The binder, a nanobody, covered a surface of a Pseudomonas HeH/LEM domain-containing protein made up largely of a loop and the strands on either side of it, with a helical patch at the edge.

Target sequence: MELTYSAQTTDFDPDKRYRNPQYFDKPESGVTKVTVVGDWPVVVEAYKAVQIEVDLVEPGGAAETDPAKMGVADLRDWLTAQGIEFDPKASKAEIVKLIPAS

Starting nanobody: EVQLVESGGGLVQPGGSLTLSCAASGFTFSTNYMAWYRQAPGKKRELVAGIDEYGSTQYMDSVKGRFTISRDNAKNSVYLQMNSLRAEDTAVYYCATVLLVRAIYHFVWGQGTLVTVSS

The two are predicted to dock like this:
């Protein structure tokens, strides 16, 4: 079986079997290939040690630098880095208004 | 127990509209990603639209501008407004969520509701 190790919270493919790498303990039995999304070296090294094929994938596509075009998770991180407070329950539409005009 | 119950499917002419509804129970609805998937005969199940806990939406390319996903956390419900329907939109539409239980993501599916677009 093939596994996908990802910390993603959206955009799930129903043909994939997902594991959360934050709870990784050891390689599962019966695995023929793993895909690792993002930087999880403990998972990568553990599966390579048991000679399982490991495919590395960047999370979420190309990095977006325009805060108005970011997904909500990236925008929250960007606002936090700017020191801008926001309601943690606010929608994307509401927090987009907090983006500085310049 | 976790349940997702879809409604609103039916027969509609090309260019028509339908609203699909999904009532959820047995989990914390307001903090979970919700999505609509569809499966046409002989095809694999595909993501149509998704909405996260913050209201951020995603759509497959072929439905952008025609379909709108929304959620109502007070009613534990997610909706799919489908406009300008085409024959290729004919499929069984499934409401879904993905729950994390320890290290494993679990898909939870509704029973599906059939949408047929035919003249």
């Amino acid at each position: 079986m093939e596994l996908t190790y990802s910390a993603q919270t959206t955009d799930f493919d129903p043909d994939k079997r997902y594991r959360n790498p934050q709870y990784f303990d050891k390689p599962e039995s019966g695995v023929t290939k793993v895909t690792v999304v993002g930087d999880w070296p403990v998972v990568v090294e553990a599966y390579k040690a048991v000679q399982i094929e490991v495919d590395l994938v960047e999370p979420g596509g190309a990095a977006e630098t325009d805060p108005a075009k970011m997904g909500v998770a990236d925008l929250r991180d960007w606002l936090t880095a700017q020191g801008i407070e926001f309601d943690p329950k606010a929608s994307k539409a509401e927090i987009v208004k907090l983006i500085p005009a310049s | 127990e976790v349940q997702l119950v879809e409604s609103g499917g039916g027969l509609v002419q090309p260019g028509g509209s339908l609203t699909l509804s999904c009532a959820a129970s047995g989990f914390t609805f307001s903090t979970n990603y919700m999505a609509w998937y569809r499966q046409a005969p002989g095809k694999k199940r595909e993501l149509v639209a998704g909405i996260d806990e913050y209201g951020s939406t995603q759509y497959m390319d072929s439905v952008k501008g025609r379909f709108t996903i929304s959620r109502d956390n007070a009613k534990n419900s997610v909706y799919l407004q489908m406009n300008s329907l085409r024959a290729e939109d004919t499929a069984v539409y499934y409401c879904a969520t993905v729950l994390l239980v320890r290290a494993i993501y679990h898909f939870v599916w509704g029973q599906g509701t059939l949408v047929t677009v035919s003249s």

Every structure and binding outcome here was predicted by computer, and none was measured. Residues are numbered sequentially along each chain, not by an antibody convention.

At the start, binder residues Y33, V98, Y105 and F107 surrounded target F12, while the backbone of the third binding loop, CDR3, paired with target Y18 and N20. From the binder's framework, Y37 and W109 met target P14, and K44 formed a salt bridge with target D15. Each design introduced substitutions into the best nanobody so far, called the parent.

The first design made A103G in CDR3, where alanine rested against target Y23 and shared a backbone hydrogen bond with target N20. With glycine introduced, predicted affinity rose sharply, and this became the parent. The hydrogen bond remained and the Y23 contact went. Glycine may have let the backbone adopt a more comfortable conformation against the target.

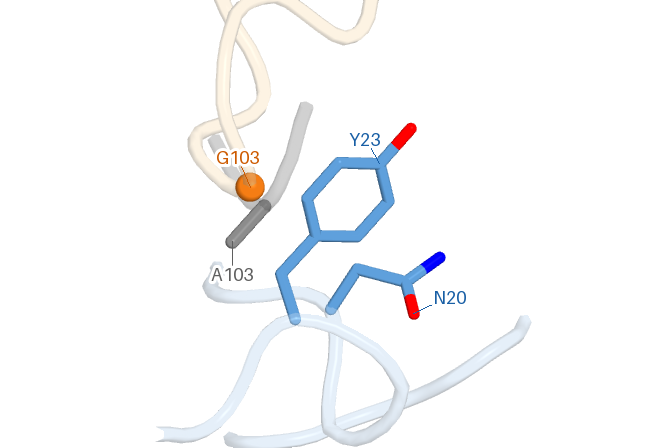
A103G beside target N20 and Y23, with the old side chain gray, the new one orange and target residues blue. Dashes in these pictures mark polar contacts in a single prediction; the discussion ignores those that don't recur across predictions.

F107Y added a hydroxyl to a CDR3 ring that lay against target F12, D13 and P14. Compared with the parent, modelled binding was worse. Tyrosine kept F12 and P14, reached target Y18 and hydrogen-bonded to the D13 backbone. That bond perhaps failed to repay the cost of removing water from the hydroxyl.

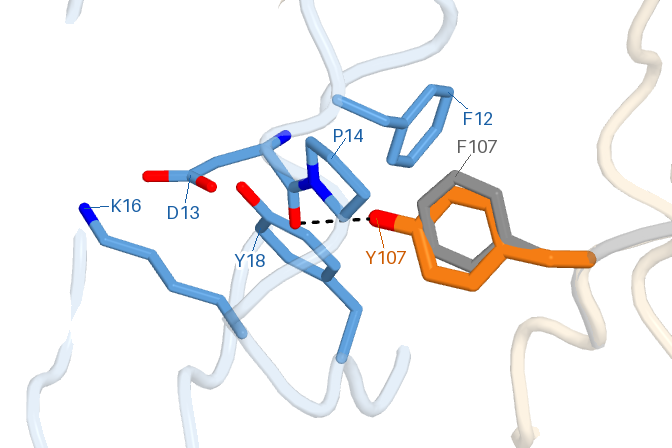
F107Y among target F12, D13, P14 and Y18.

The next design combined Y33N, R102I and I104W. In CDR1, Y33 contacted target T10 and F12 and bonded to the D11 backbone; in CDR3, R102 grazed target Y23 and I104 leaned on target R19. Following these substitutions, the complex showed impaired predicted binding. N33 bonded to the target T9 backbone, I102 skimmed R19 and Y23, and W104 spread over L3, R19 and E28, while binder Q58 lost target D11. Removing a ring from F12 was one plausible cost, though it was not isolated.

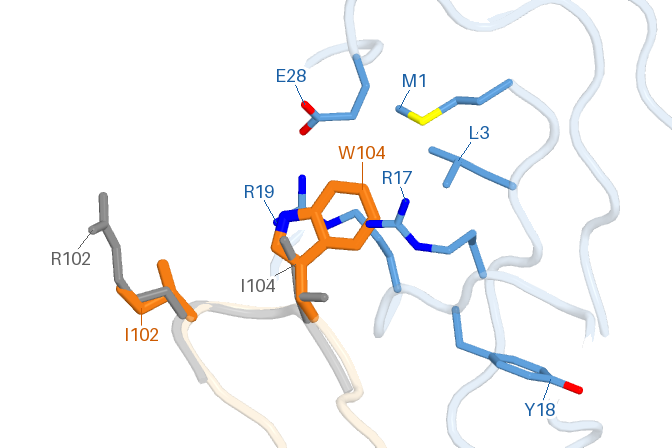
I104W and R102I, with target L3, R19 and E28 among the residues drawn.

Y105R replaced a CDR3 tyrosine that nestled against target F12, Y18, R19 and N20, hydrogen-bonding to N20 and the backbones of S6, Q8 and Y18. With arginine, computed binding came out far weaker than for the parent. No reliable bound arrangement emerged, so one could only infer that this parent depended on the tyrosine's contacts.

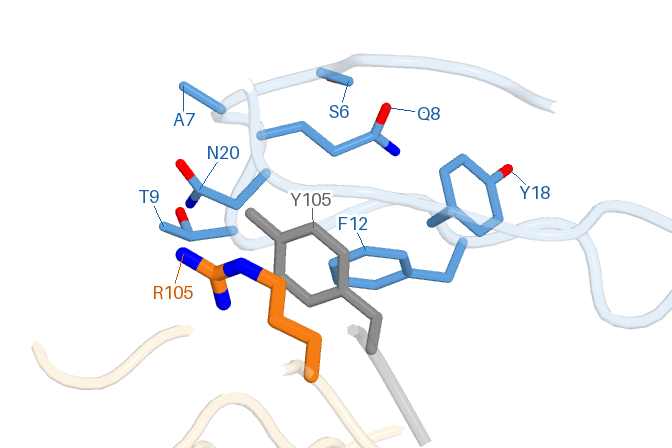
Y105R laid onto the parent's pose, near target S6, Q8, F12 and Y18.

Y105N put a short amide in place of the same ring, which spanned target S6, Q8, F12 and Y18. This variant's predicted affinity was far lower than the parent's. Its placement was too uncertain to read contacts from, but asparagine probably lacked the reach to fill the site.

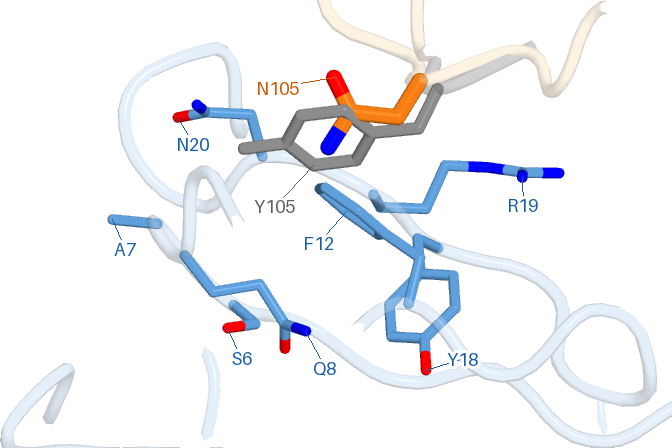
Y105N laid onto the parent's pose, near target Q8, F12, Y18 and N20.

R102F exchanged the arginine that brushed target Y23 for an aromatic residue. It amounted to a neutral substitution for predicted binding, and the parent stayed. Phenylalanine also made only glancing contact with Y23, suggesting that neither side chain contributed much.

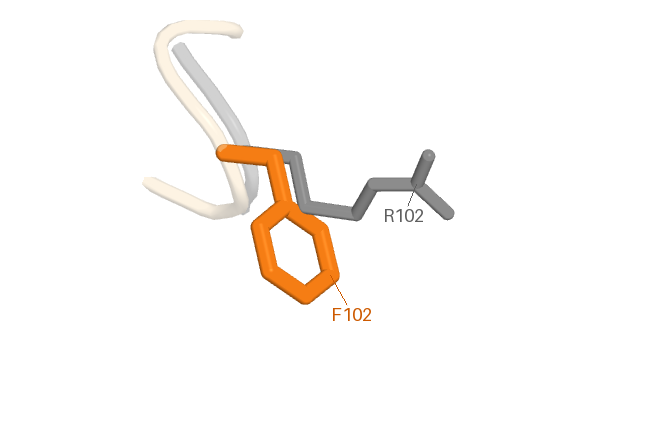
R102F, with no target residue close enough to be drawn.

Y33W, S56T and R102G came together. Y33 had touched target T10, F12 and the D11 backbone, S56 in CDR2 had no consistent partner, and R102 hardly reached target Y23. With these introduced, modelled affinity rose, and all three were carried forward. W33 lay across target T10, D11 and F12, although both it and binder Q58 now lacked a bond to the D11 backbone. T56 and G102 made little or no contact. The broader tryptophan ring was a reasonable explanation, but the credit belonged to the set.

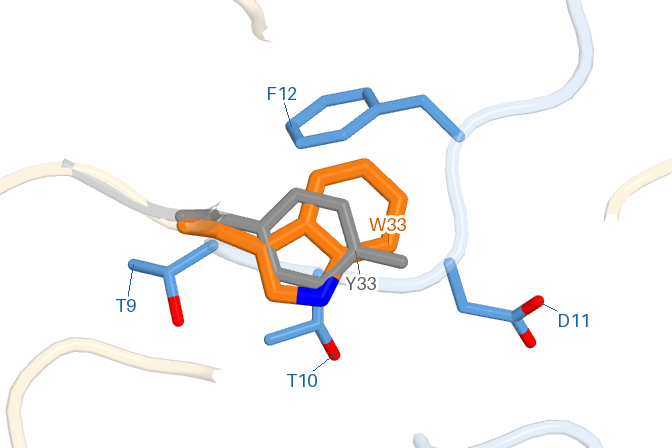
Y33W beside target T9, T10, D11 and F12.

Q58S shortened a CDR2 side chain that was hydrogen-bonded to target D11. Against the parent, predicted binding was better, and this design took its place. Serine only grazed D11, so new contacts did not explain the gain. A smaller residue may have left the target loop more room beside binder W33.

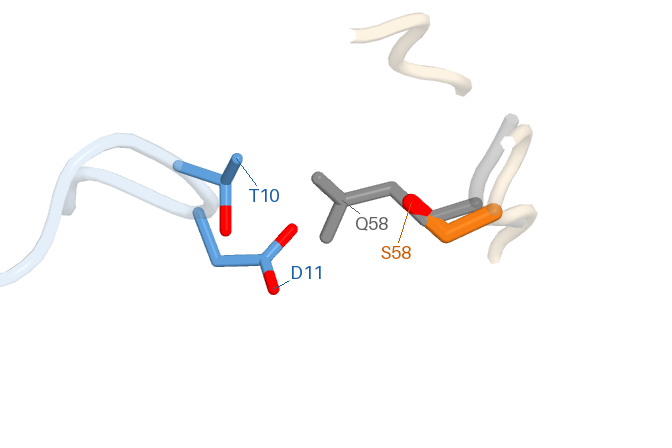
Q58S next to target T10 and D11.

I104E, H106D and F107L all altered CDR3, where I104 met target R19, H106 had no regular contact, and F107 covered target F12, D13 and P14. Following the changes, computed binding was severely impaired. E104 gained a salt bridge with R19 but sat near the like charge of target E28, D106 found no partner, and L107 kept only P14. Repulsion and lost packing could both have outweighed the salt bridge.

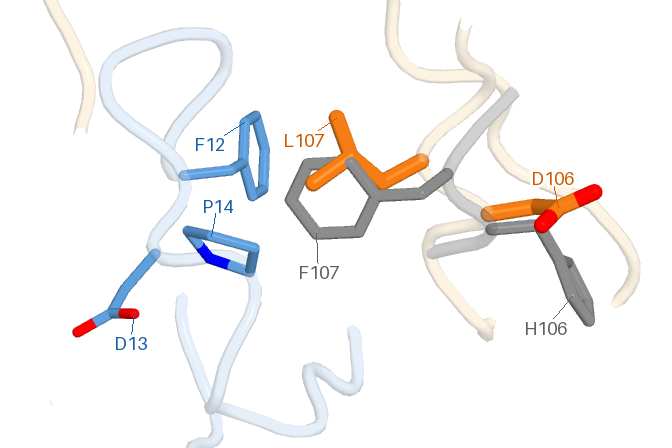
F107L and H106D, shown with target F12, D13 and P14.

Another design joined W33Y, V98Y and G103A. W33 had covered target T10 through F12, V98 in CDR3 had touched F12, and G103 had paired with the target N20 backbone. With this trio, predicted binding came out much weaker than for the parent. No dependable pose was obtained. Undoing two inherited substitutions and adding bulk beside F12 were both possible causes.

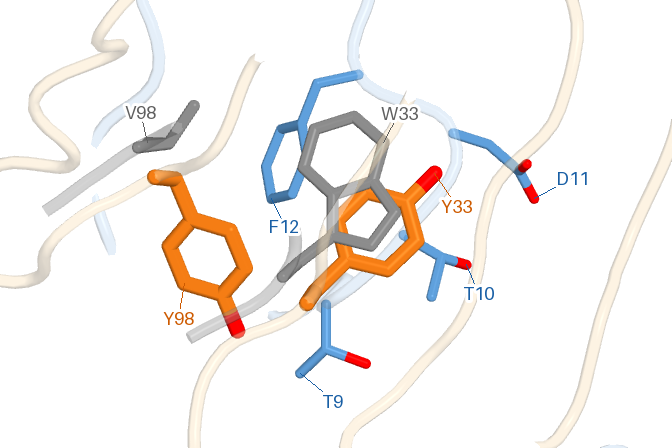
W33Y and V98Y, shown with target T9 through F12.

Y105R was then tried in the current parent, where the tyrosine still bridged target S6, Q8, F12 and Y18 through N20. The variant's expected affinity was similar to the parent's, and it was not adopted. Arginine lay against F12 and Y18 and kept hydrogen bonds to the Q8 and Y18 backbones. Its long side chain apparently could stand in for the ring here, a reminder that a substitution's effect can depend on the rest of the binder.

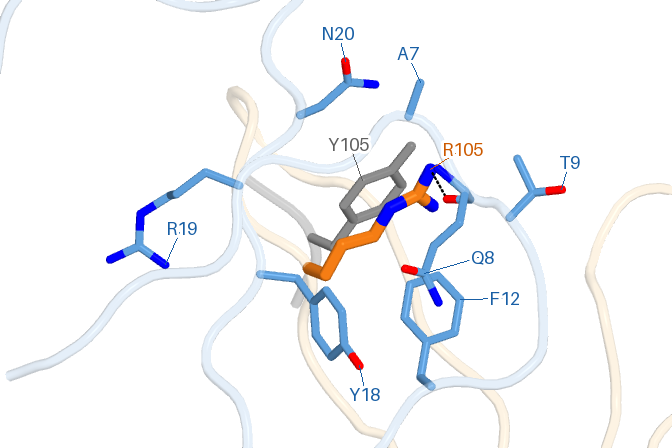
Y105R among target Q8, F12, Y18 and N20.

Y54Q removed a CDR2 ring that rested on target R76, F86 and P88. In the predictions this was a neutral change for binding, and tyrosine was retained. Glutamine made no lasting contact, which suggested that this outlying patch added little.

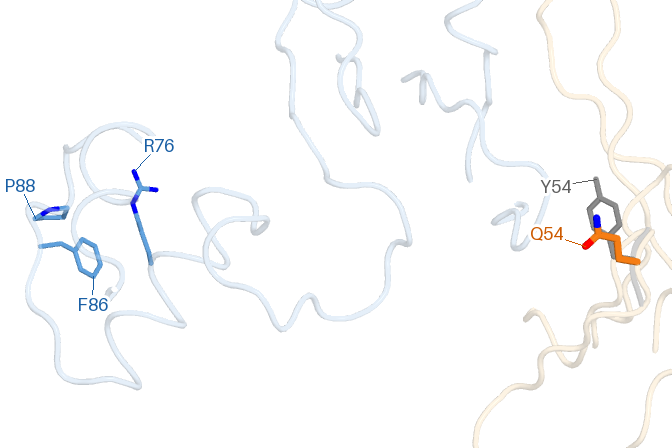
Y54Q with target R76, F86 and P88.

Y105T placed a small, branched residue where tyrosine had both packed and hydrogen-bonded between target S6, Q8, F12 and Y18 through N20. With threonine in place, predicted affinity fell steeply. It still touched F12 and Y18, but all the position's hydrogen bonds were gone. Like asparagine, it was probably too short to span the site.

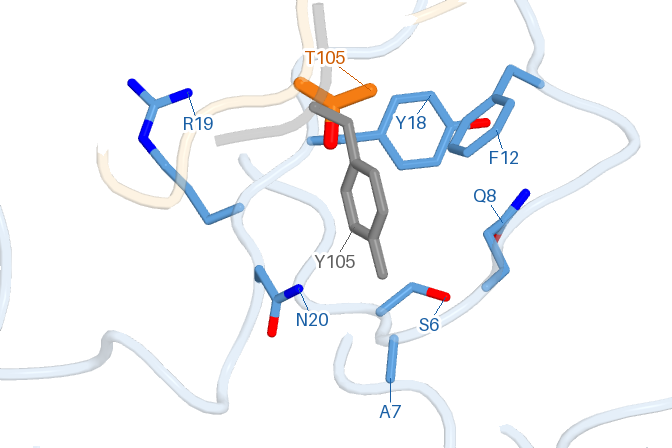
Y105T near target S6, Q8, F12 and Y18.

F107V swapped the ring over target F12, D13 and P14 for a compact hydrophobic group. Relative to the parent, modelled binding was far worse. Valine had no persistent target contact, implying that hydrophobicity was of little use without reach.

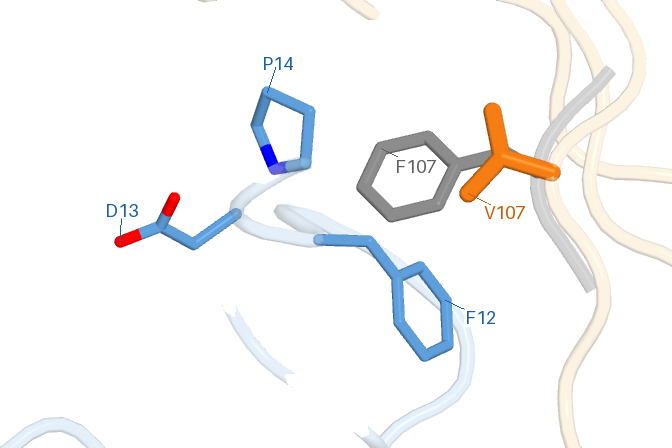
F107V with target F12, D13 and P14.

W33Y and G103A appeared again, now with L99E in CDR3. W33 had lain on target T10 through F12, G103 had bonded to target N20, and L99 had no stable contact. Following these substitutions, the complex showed greatly impaired predicted binding. Y33 touched target T9, T10 and F12 and bonded to the D11 backbone, A103 kept N20 and regained Y23, and E99 engaged nothing. The contacts gave no clear explanation, and the reversions could not be separated from the added charge.

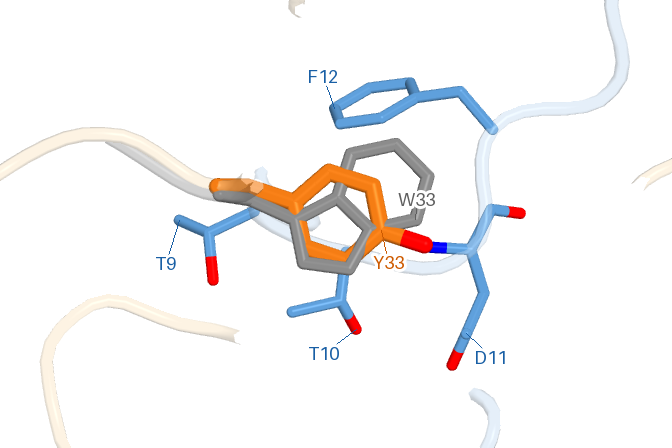
W33Y beside target T9, T10, D11 and F12.

V98L lengthened a side chain that abutted target F12. With leucine, computed binding came out far weaker than for the parent. The F12 contact survived, but binder Y105 lost its bond to the target S6 backbone. The extra bulk may have nudged neighboring residues out of alignment.

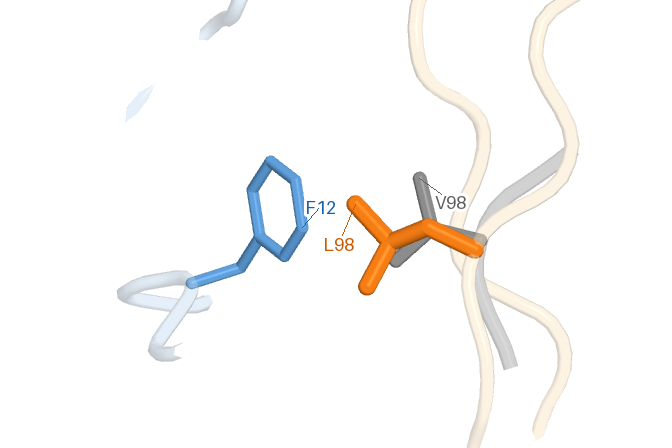
V98L against target F12.

I104F set an aromatic ring where isoleucine had leaned on target R19. This variant had lower predicted affinity than the parent. Phenylalanine still met R19, but binder Y105 lost its backbone pairing with target Y18, hinting that the larger residue disturbed the path of CDR3.

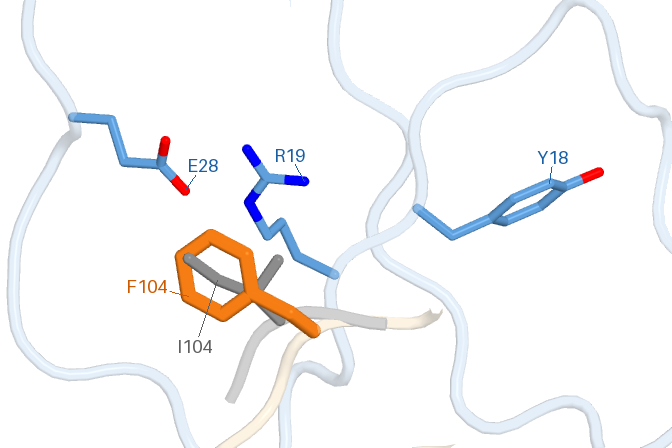
I104F near target Y18, R19 and E28.

E53K and T56S in CDR2 were combined with V98I. E53 had no regular partner, T56 touched target A73 in this parent, and V98 met target F12. The set amounted to a downgrade in predicted binding. K53 made no steady contact, S56 lost A73, and I98 stayed on F12. Crowding at position 98 would fit the leucine result, though the charge reversal or lost contact might also have mattered.

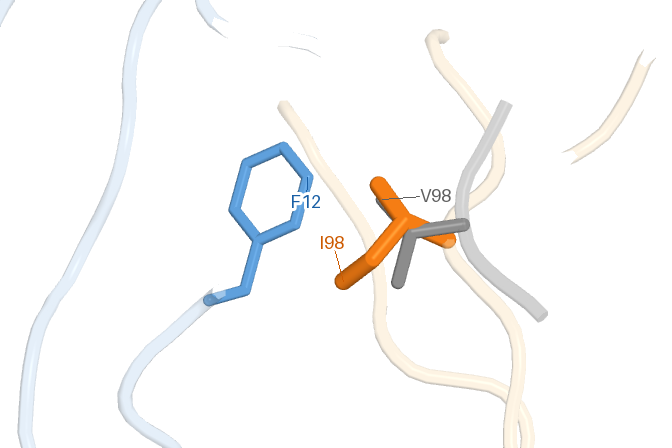
V98I against target F12.

V98Y, on its own, replaced the valine beside target F12 with a large ring. With it introduced, modelled affinity fell sharply. Tyrosine touched target F12 and Y18, while binder F107 lost target D13. As with leucine, added bulk seemed to come at a neighbor's expense.

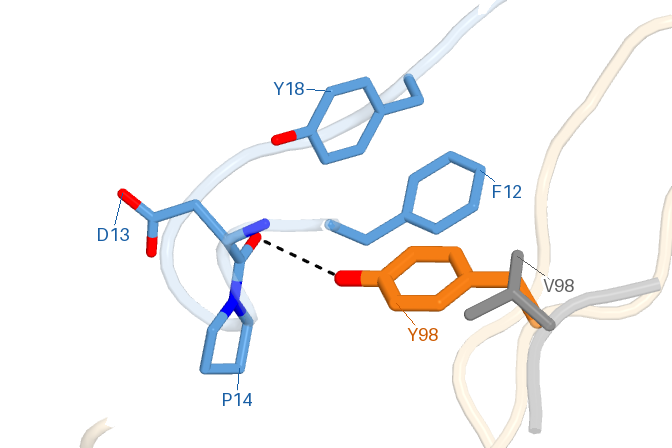
V98Y among target F12, D13, P14 and Y18.

The best design overall was the one that added Q58S to the inherited Y33W, S56T, R102G and A103G. It was predicted to bind far better than the start, with moderate confidence in its modelled interface.

Its sequence: EVQLVESGGGLVQPGGSLTLSCAASGFTFSTNWMAWYRQAPGKKRELVAGIDEYGTTSYMDSVKGRFTISRDNAKNSVYLQMNSLRAEDTAVYYCATVLLVGGIYHFVWGQGTLVTVSS

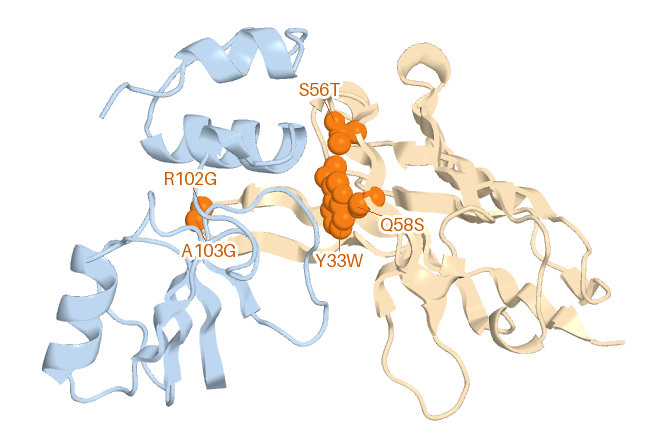
The whole final complex, with the target pale blue, the binder pale orange and side chains that differ from the start as orange spheres.

Taken together, the predictions favored a binder that fitted closely around target F12 and paired its CDR3 backbone with target Y18 and N20. On the binder, that meant phenylalanine at 107, a small valine at 98, and tyrosine at 105 for both packing and hydrogen bonds, with arginine matching it in only one background. They also favored glycine at 103, serine at 58 and isoleucine at 104. Tryptophan at 33 belonged to the preferred combination but was never tested alone, while positions 54 and 102 tolerated the single substitutions tried. The changes to avoid, by these predictions, were short side chains at 105, a smaller or hydroxylated residue at 107, and extra bulk at 98 or 104, even when it brought new contacts.